Student: A glutamate sits near the end of a helix in this target, a bacterial cytoplasmic protein, with a loop and a strand close by. How does a nanobody fit such a site?

The target sequence: MIVGVARAELSLPGARGLKDKRRLVKSLVERAQHRFRVSAAEIDHHDTWRRAAVGFACVSTSTRHAHEILSEIAGFVERQDEIVLMDFQVEIR

The starting nanobody: EVQLVESGGGLVQAGESLRLSCAASGSIANAIQAGWYRQPPGKQREGVAAIKSSGKTHYAESVKGRFAISKANAKNTVYLQMNSLRPEDTAVYYCKVLIEATNYWGQGTQVTVSS

Here is the predicted structure of the unmutated complex.
């Protein structure tokens, strides 16, 4: 069993407050869960309205497939106009 | 595999400018993101600037209006123009590119700003 995990460090330069940040991050998390069938959640910077960290986890039978899923997620996050992907750290377990 | 080499660091006086370059050994045209990070003495590494694949740029609040990131895909090079430098900008500066799910990091270049 292979587990792929990623930590996405996000900047939200257009967020107008903590409520707006929560809306943007929740939307990202839910869309990623539905599109990629992965576990996802905001995992850090909860009290900072221009920053967020989001964790992703997937299960696979191969390291290559786990990397492919995480690569698709990175591209998805990058394409969000209101969110800047500042860092994307991957670990395969 | 992509290797990154930073250059352009050095010792300067407050108010001066430096231009950092990050040369990649391979194509960065398909990089999801490129960015600059810095590690001040005794502190954790922090994000400075990023450029998305769309060309949009983002900056840490402490450097907005003074620093400018750019990317020349034809030269496989990422740049950081640093103007109006301050002693608190003293750090090792690292280049990073994200290609698919992989981060590629440079080895860093020292920038020292004296008053």
């Amino acid at each position: 069993m292979i587990v792929g995990v990623a930590r996405a460090e996000l900047s939200l330069p257009g967020a107008r407050g903590l409520k707006d940040k929560r809306r943007l991050v929740k939307s990202l998390v839910e869309r990623a869960q539905h599109r990629f069938r992965v576990s996802a959640a905001e995992i850090d910077h909860h009290d900072t309205w221009r920053r967020a960290a989001v964790g992703f986890a997937c299960v696979s039978t191969s390291t290559r497939h786990a990397h492919e899923i995480l690569s698709e997620i990175a591209g998805f996050v990058e394409r969000q106009d209101e969110i800047v992907l500042m860092d994307f750290q991957v670990e395969i377990r | 595999e992509v290797q990154l080499v930073e250059s352009g660091g050095g010792l300067v006086q407050a108010g001066e400018s430096l231009r950092l370059s990050c040369a990649a050994s391979g194509s960065i045209a398909n990089a999801i993101q490129a960015g600059w990070y810095r590690q001040p003495p005794g502190k954790q590494r922090e994000g400075v600037a990023a450029i998305k694949s769309s060309g949009k740029t983002h900056y840490a609040e402490s450097v907005k209006g003074r620093f400018a990131i750019s990317k020349a895909n034809a030269k496989n090079t990422v740049y950081l123009q640093m103007n109006s430098l301050r002693p608190e900008d003293t750090a090792v500066y690292y280049c990073k590119v994200l290609i698919e799910a992989t981060n590629y990091w440079g080895q860093g270049t020292q920038v020292t700003v004296s008053s």

Tutor: At the outset, it has no reliably predicted position on the target. Every structure and outcome here is a computed prediction, with no binding measurements behind it. Residues are numbered sequentially along each chain, not by an antibody scheme, and each variant is compared with the parent sequence, the best design up to that point.

Student: What does I32L do in the binder's CDR1?

Tutor: The calculation is essentially indifferent, so the parent sequence stays. L32 lies against A74, G75 and E78 of the target helix, but the start offers no dependable contacts for comparison. Moving the branch point of this hydrophobic side chain brings no clear gain by itself.

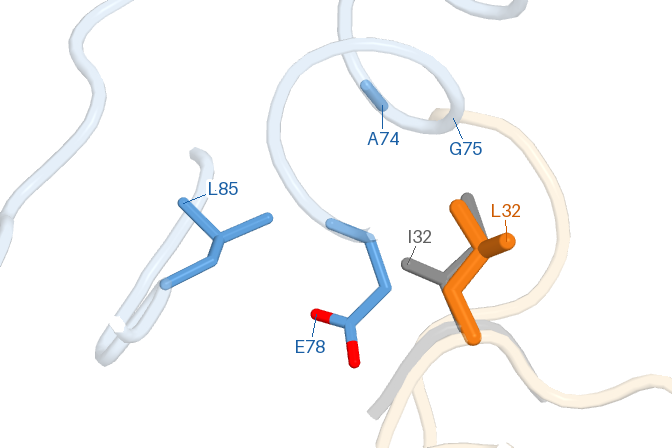
I32L beside target A74, G75, E78 and L85, with the old side chain gray, the new one orange and target residues blue. The close-ups each come from a single predicted structure, whose polar contacts are dashed; only those that persist from model to model count as bonds in the text.

Student: And E100G, in CDR3?

Tutor: That variant is predicted to bind more tightly and becomes the parent sequence. The binder now has a defined placement, with G100 just grazing target S71 and A74. Since glycine adds so little contact, the benefit probably comes from removing bulk or charge, or from letting the loop bend differently.

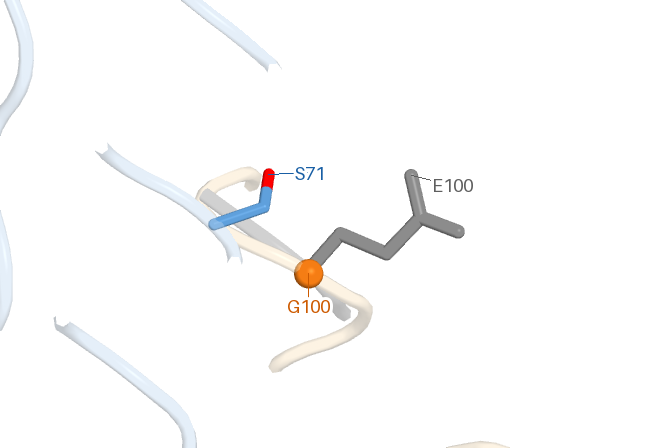
E100G near target S71.

Student: What about reversing a CDR3 charge with K96D?

Tutor: It is strongly disfavored by the calculation. K96 only brushes target M86 and D87, yet with aspartate the binder cannot be placed reliably. A negative charge near D87 may be repelled, although those faint contacts hardly explain so large a loss.

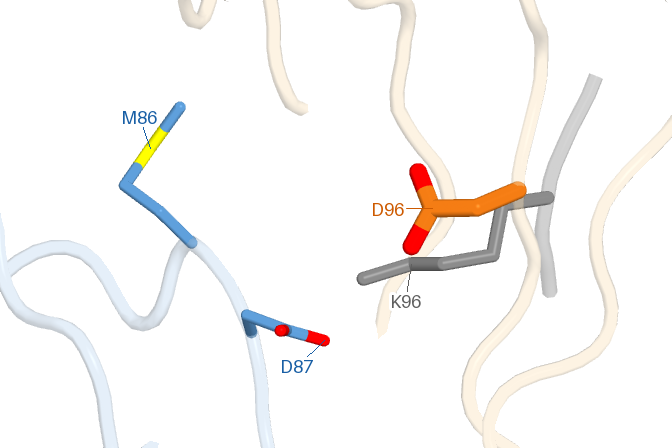
K96D with target M86 and D87.

Student: Suppose I32L/N103E changes CDR1 and CDR3 together.

Tutor: The calculation favors the pair, and both mutations are carried forward. L32 keeps isoleucine's contacts with target A74 and E78 and adds G75. E103 preserves asparagine's hydrogen bond to the target's F88 backbone and also rests against D87 and F88. The extra packing may outweigh having its negative charge near D87. I32L alone made little difference, but that was before E100G, so the credit cannot be cleanly assigned.

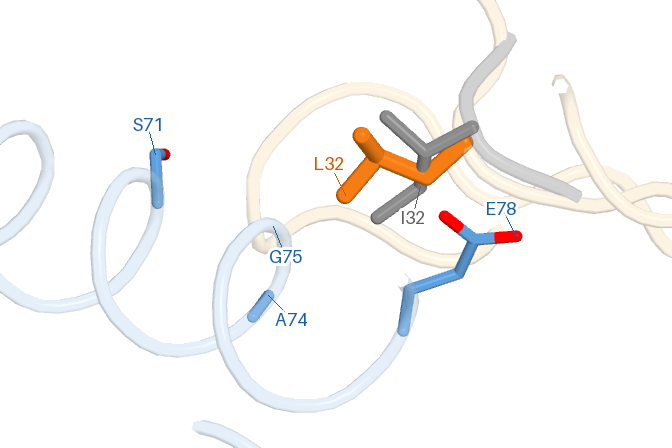
I32L alongside target S71, A74, G75 and E78.

Student: How does K96Y/G100M fare, both in CDR3?

Tutor: Predicted binding is much weaker. In the parent sequence, K96 now donates a hydrogen bond to the backbone of target M86, while G100 skims S71 and A74. The variant has no trustworthy arrangement. Tyrosine may fail to replace lysine's bond, or methionine may crowd the helix.

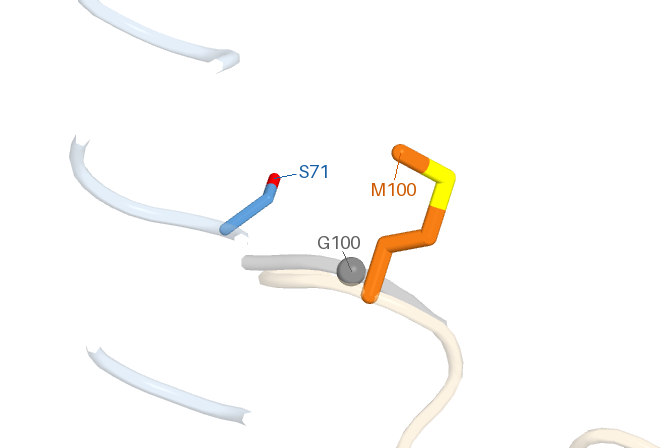
G100M next to target S71.

Student: What happens with the single CDR3 mutation A101N?

Tutor: The calculation disfavors it heavily. A101 nestles among target H67, L70, S71 and F88, and its backbone hydrogen-bonds to S71. With asparagine, no convincing complex emerges. My inference is that this partly hydrophobic spot suits a methyl group better than an amide, which needs hydrogen-bond partners when buried.

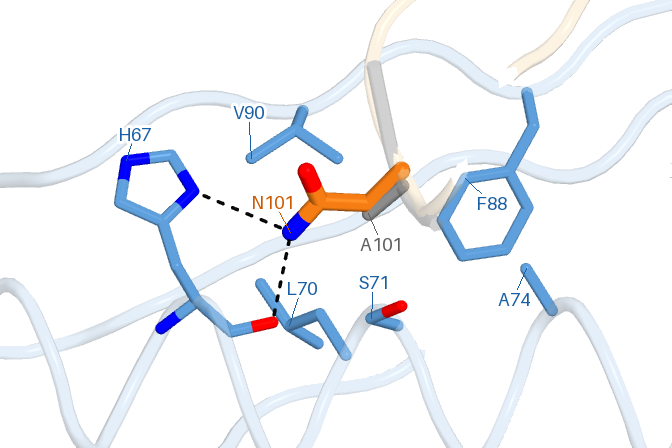
A101N among target H67, L70, S71 and F88.

Student: Take L32R/K56R/H58Y, spanning CDR1 and CDR2.

Tutor: This variant is expected to bind far more weakly. Beforehand, L32 sits on the target helix, K56 lightly meets target D81, and H58 leans on target V84. Afterward, the binder's position is uncertain. Putting a long, charged side chain in leucine's place could be costly, but any of the three mutations may contribute.

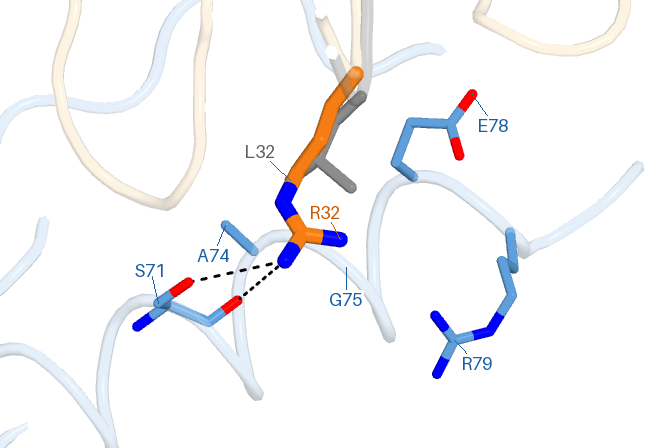
L32R with target A74, G75, E78 and R79.

Student: And L32I/H58K/G100P, with one mutation in each CDR?

Tutor: It is disfavored by a wide margin. Without a credible placement, the contacts of L32 and G100 with the target helix, and of H58 with target V84, have no clear counterparts. Isoleucine was compatible with an earlier parent sequence, so suspicion falls more on the others. Proline restricts a backbone that glycine leaves free, and lysine lacks histidine's flat ring.

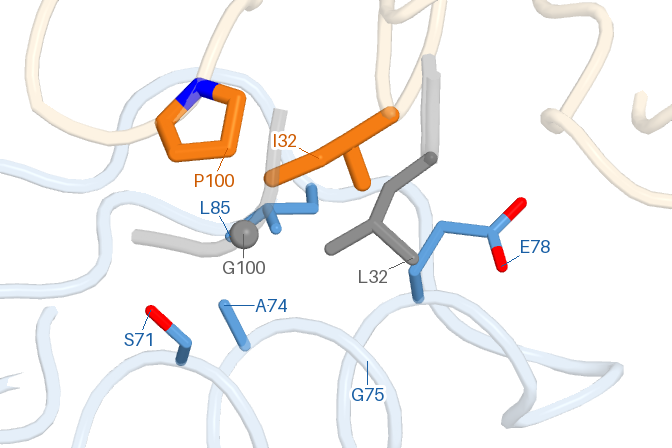
L32I and G100P near target S71, A74, G75 and E78.

Student: What if the combination is L32I/A101P?

Tutor: Much weaker binding is predicted, and the complex is poorly defined. L32's fit against the target helix might survive a conservative swap. Proline at 101, however, removes the backbone NH and constrains the loop just where alanine's backbone bonds to target S71. That is a plausible cause, though it is not isolated here.

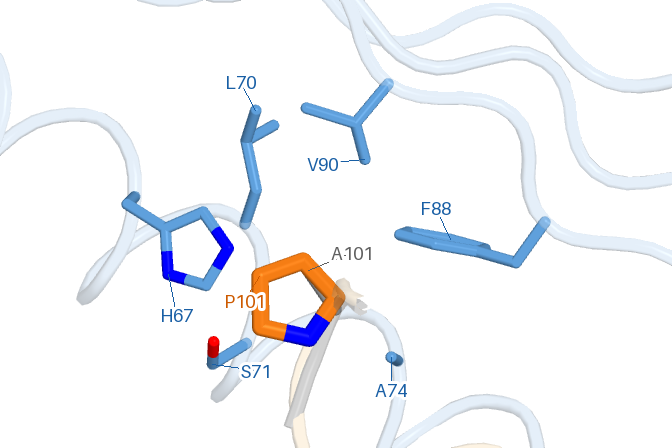
A101P, laid onto the parent sequence's pose, with target H67, L70, S71 and F88.

Student: How about S53H/E103L, in CDR2 and CDR3?

Tutor: The calculation comes down firmly against it. S53 uses its backbone to hydrogen-bond with target E78, and E103 lies along target D87 and F88, bonding to the latter's backbone. The variant's contacts cannot be assigned with confidence. Leucine removes the like charge near D87, but its side chain cannot hydrogen-bond, and histidine adds bulk in CDR2.

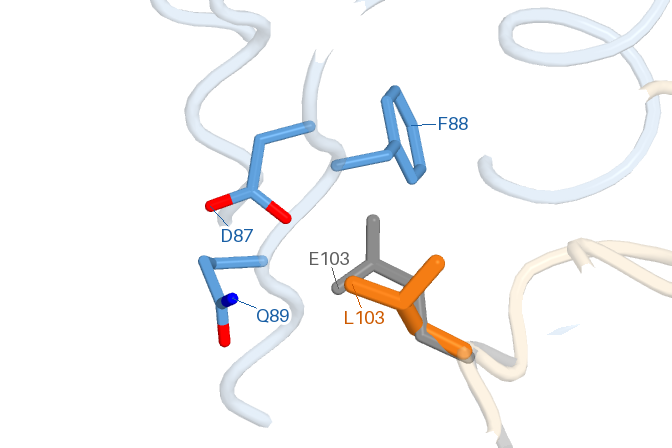
E103L beside target D87, F88 and Q89.

Student: What comes of L32A/S53N/K96I?

Tutor: It is predicted to bind much more weakly, with no settled orientation. Alanine offers less surface than L32 to the target helix, and isoleucine cannot reproduce K96's side-chain bond to the backbone of target M86. Whether changing S53, whose backbone bonds to target E78, adds to the damage cannot be told from this combination.

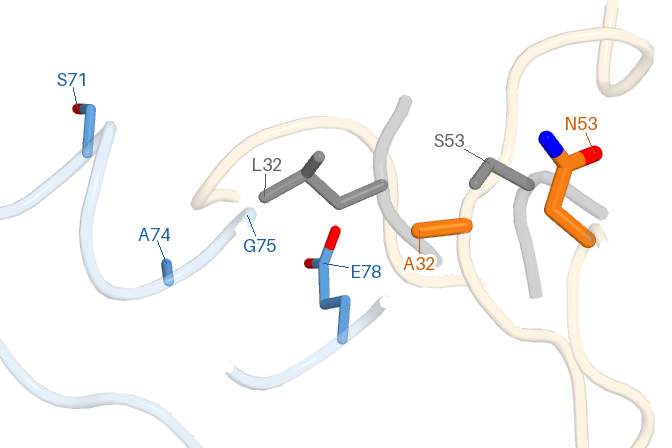
L32A and S53N with target S71, A74, G75 and E78.

Student: And S53R/A101N?

Tutor: That pair is sharply disfavored. The modelled complex is too uncertain to show whether the backbone bonds from S53 to target E78 and from A101 to target S71 survive. A101N alone already produced a large loss, so we learn little about arginine except that it offers no rescue.

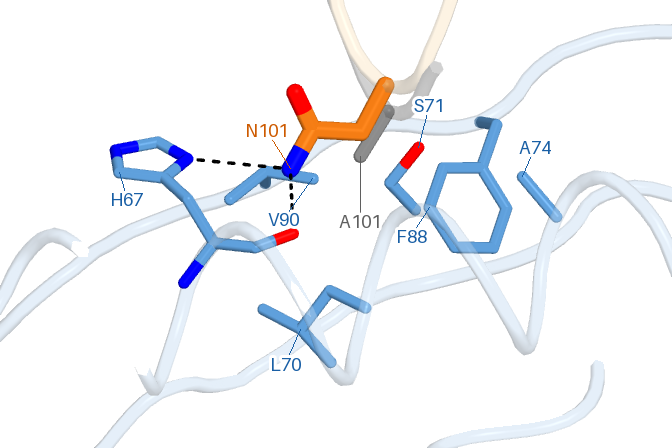
A101N facing target H67, L70, S71 and F88.

Student: At the same positions, what does S53Y/A101P give?

Tutor: Far weaker predicted binding. The parent sequence's contacts at target E78 and around S71 give way to an unresolved placement. Both variants containing P101 fare badly, which fits a need for alanine's backbone geometry, but each carries a second mutation.

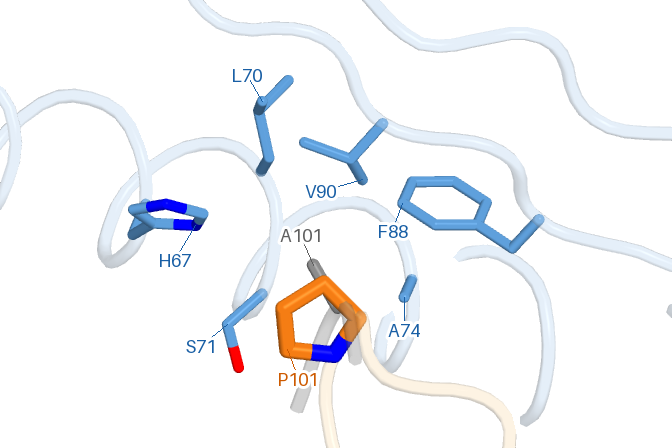
A101P amid target H67, L70, S71 and F88.

Student: Consider K52N/A101H, again in CDR2 and CDR3.

Tutor: It is disfavored, though less severely. K52 hydrogen-bonds to the backbones of target E78, Q80 and I83, whereas the shorter N52 keeps only the packing against E78. H101 retains alanine's contacts, reaches target V90 and hydrogen-bonds to H67, while binder T102 loses its own bond to that histidine. A larger residue can therefore fit at 101. Losing lysine's bonds may explain the decline, but so may the rearrangement around H67.

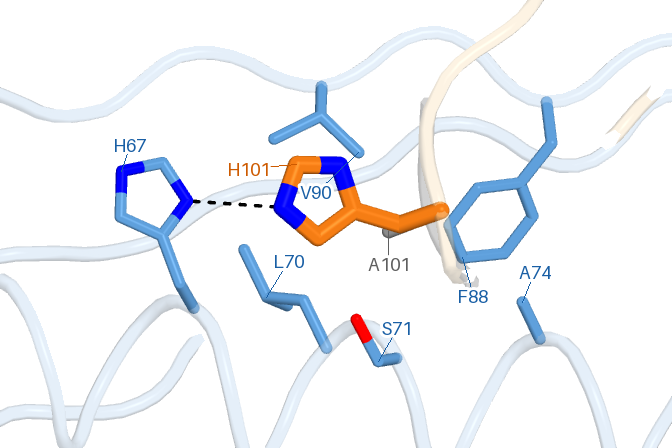
A101H with target H67, L70, S71, F88 and V90.

Student: What does G100S do on its own?

Tutor: The variant is predicted to bind more weakly. Serine, like glycine, makes only glancing contact with target S71 and A74, but elsewhere binder L32 loses its packing against target E78. Perhaps even a small side chain here alters the loop enough to shift the binder. That would fit glycine being preferred to glutamate as well.

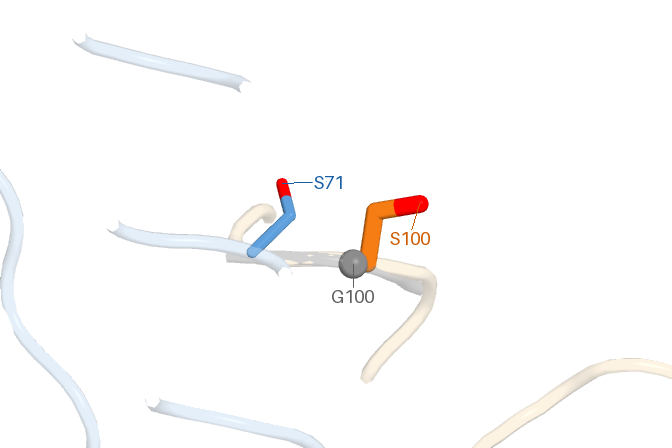
G100S close to target S71.

Student: And L32V/Q33N/S53N, across CDR1 and CDR2?

Tutor: This variant is favored by the calculation, and all three mutations enter the parent sequence. V32 gives up target A74 and G75 but still touches E78. N33 keeps glutamine's hydrogen bond to the backbone of target L85 and adds both packing and a hydrogen bond with E78. N53 loses serine's backbone bond to E78 and has no consistent partner.

Elsewhere, binder K52 gains a salt bridge to E78, and binder L98 settles against target L85 and F88. The shorter CDR1 side chains may allow closer seating, though no single mutation can claim the gain.

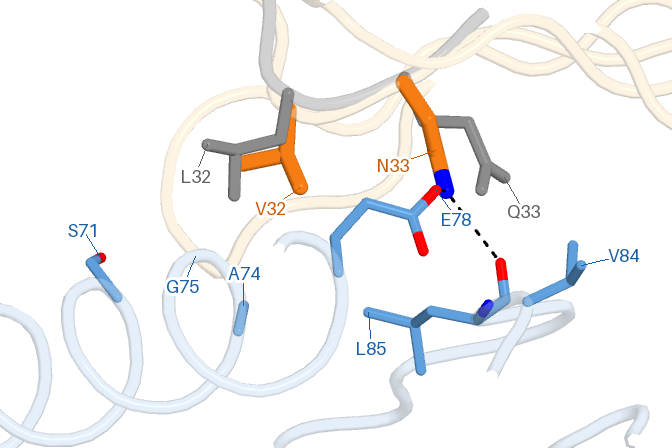
L32V and Q33N near target A74, G75, E78 and L85.

Student: From there, what about N33Y/K52R/A101T, touching all three CDRs?

Tutor: Computed binding is far weaker, and the binder has no dependable placement. In the parent sequence, N33 and K52 engage target E78 and nearby backbone, while A101 sits by target L70 and F88. Tyrosine is much bulkier than asparagine, arginine keeps lysine's charge but changes its bonding geometry, and threonine adds a polar branch. Any of these could disturb the fit.

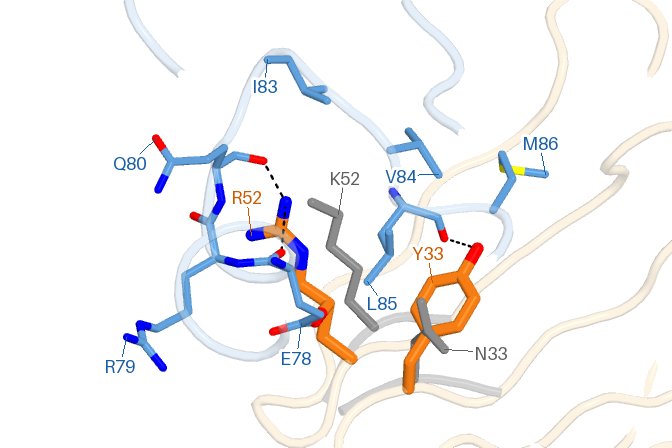
K52R and N33Y with target E78, Q80, I83 and L85.

Student: Which design comes out best overall?

Tutor: The one carrying I32V/Q33N/S53N/E100G/N103E relative to the start. It is predicted to bind far more tightly than the starting nanobody, with moderate confidence in the modelled interface.

Its sequence: EVQLVESGGGLVQAGESLRLSCAASGSIANAVNAGWYRQPPGKQREGVAAIKNSGKTHYAESVKGRFAISKANAKNTVYLQMNSLRPEDTAVYYCKVLIGATEYWGQGTQVTVSS

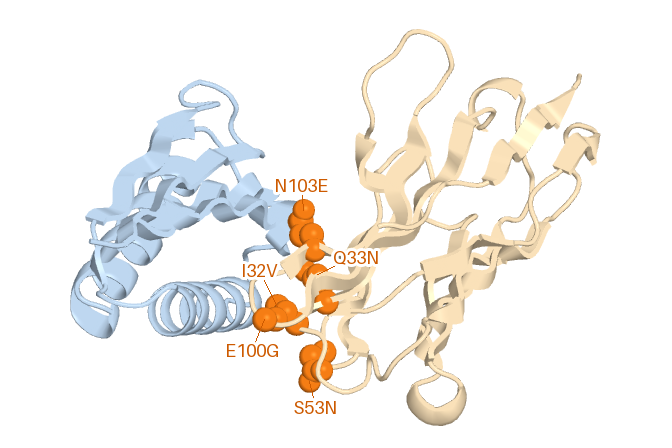
The whole final complex, with the target pale blue, the binder pale orange and side chains that differ from the start as orange spheres.

Student: So what does this target want from a binder?

Tutor: The predictions favor surrounding target E78 with complementary partners. Lysine at binder position 52 supplies a positive charge and reaches the backbones of target E78, Q80 and I83. A short amide at 33 links E78 with the L85 backbone, and a modest hydrophobic side chain at 32 packs alongside.

Along the target strand, they favor hydrogen bonds to the backbone combined with packing. The binder's framework Y37 and CDR3 K96 bond to target M86, and binder E103 bonds to F88 despite the nearby acid D87. Binder H58 covers target V84, and the hydrophobic L98 covers L85 and F88.

At the CDR3 tip, they favor glycine at 100, alanine at 101 tucked among target H67, L70, S71 and F88, and threonine at 102 bonding to H67.

The clearest things to avoid, each disfavored as a single mutation, are aspartate at 96, serine at 100 and asparagine at 101. Proline at the tip and replacements for K52 also look risky, although those predictions come only from combined mutations.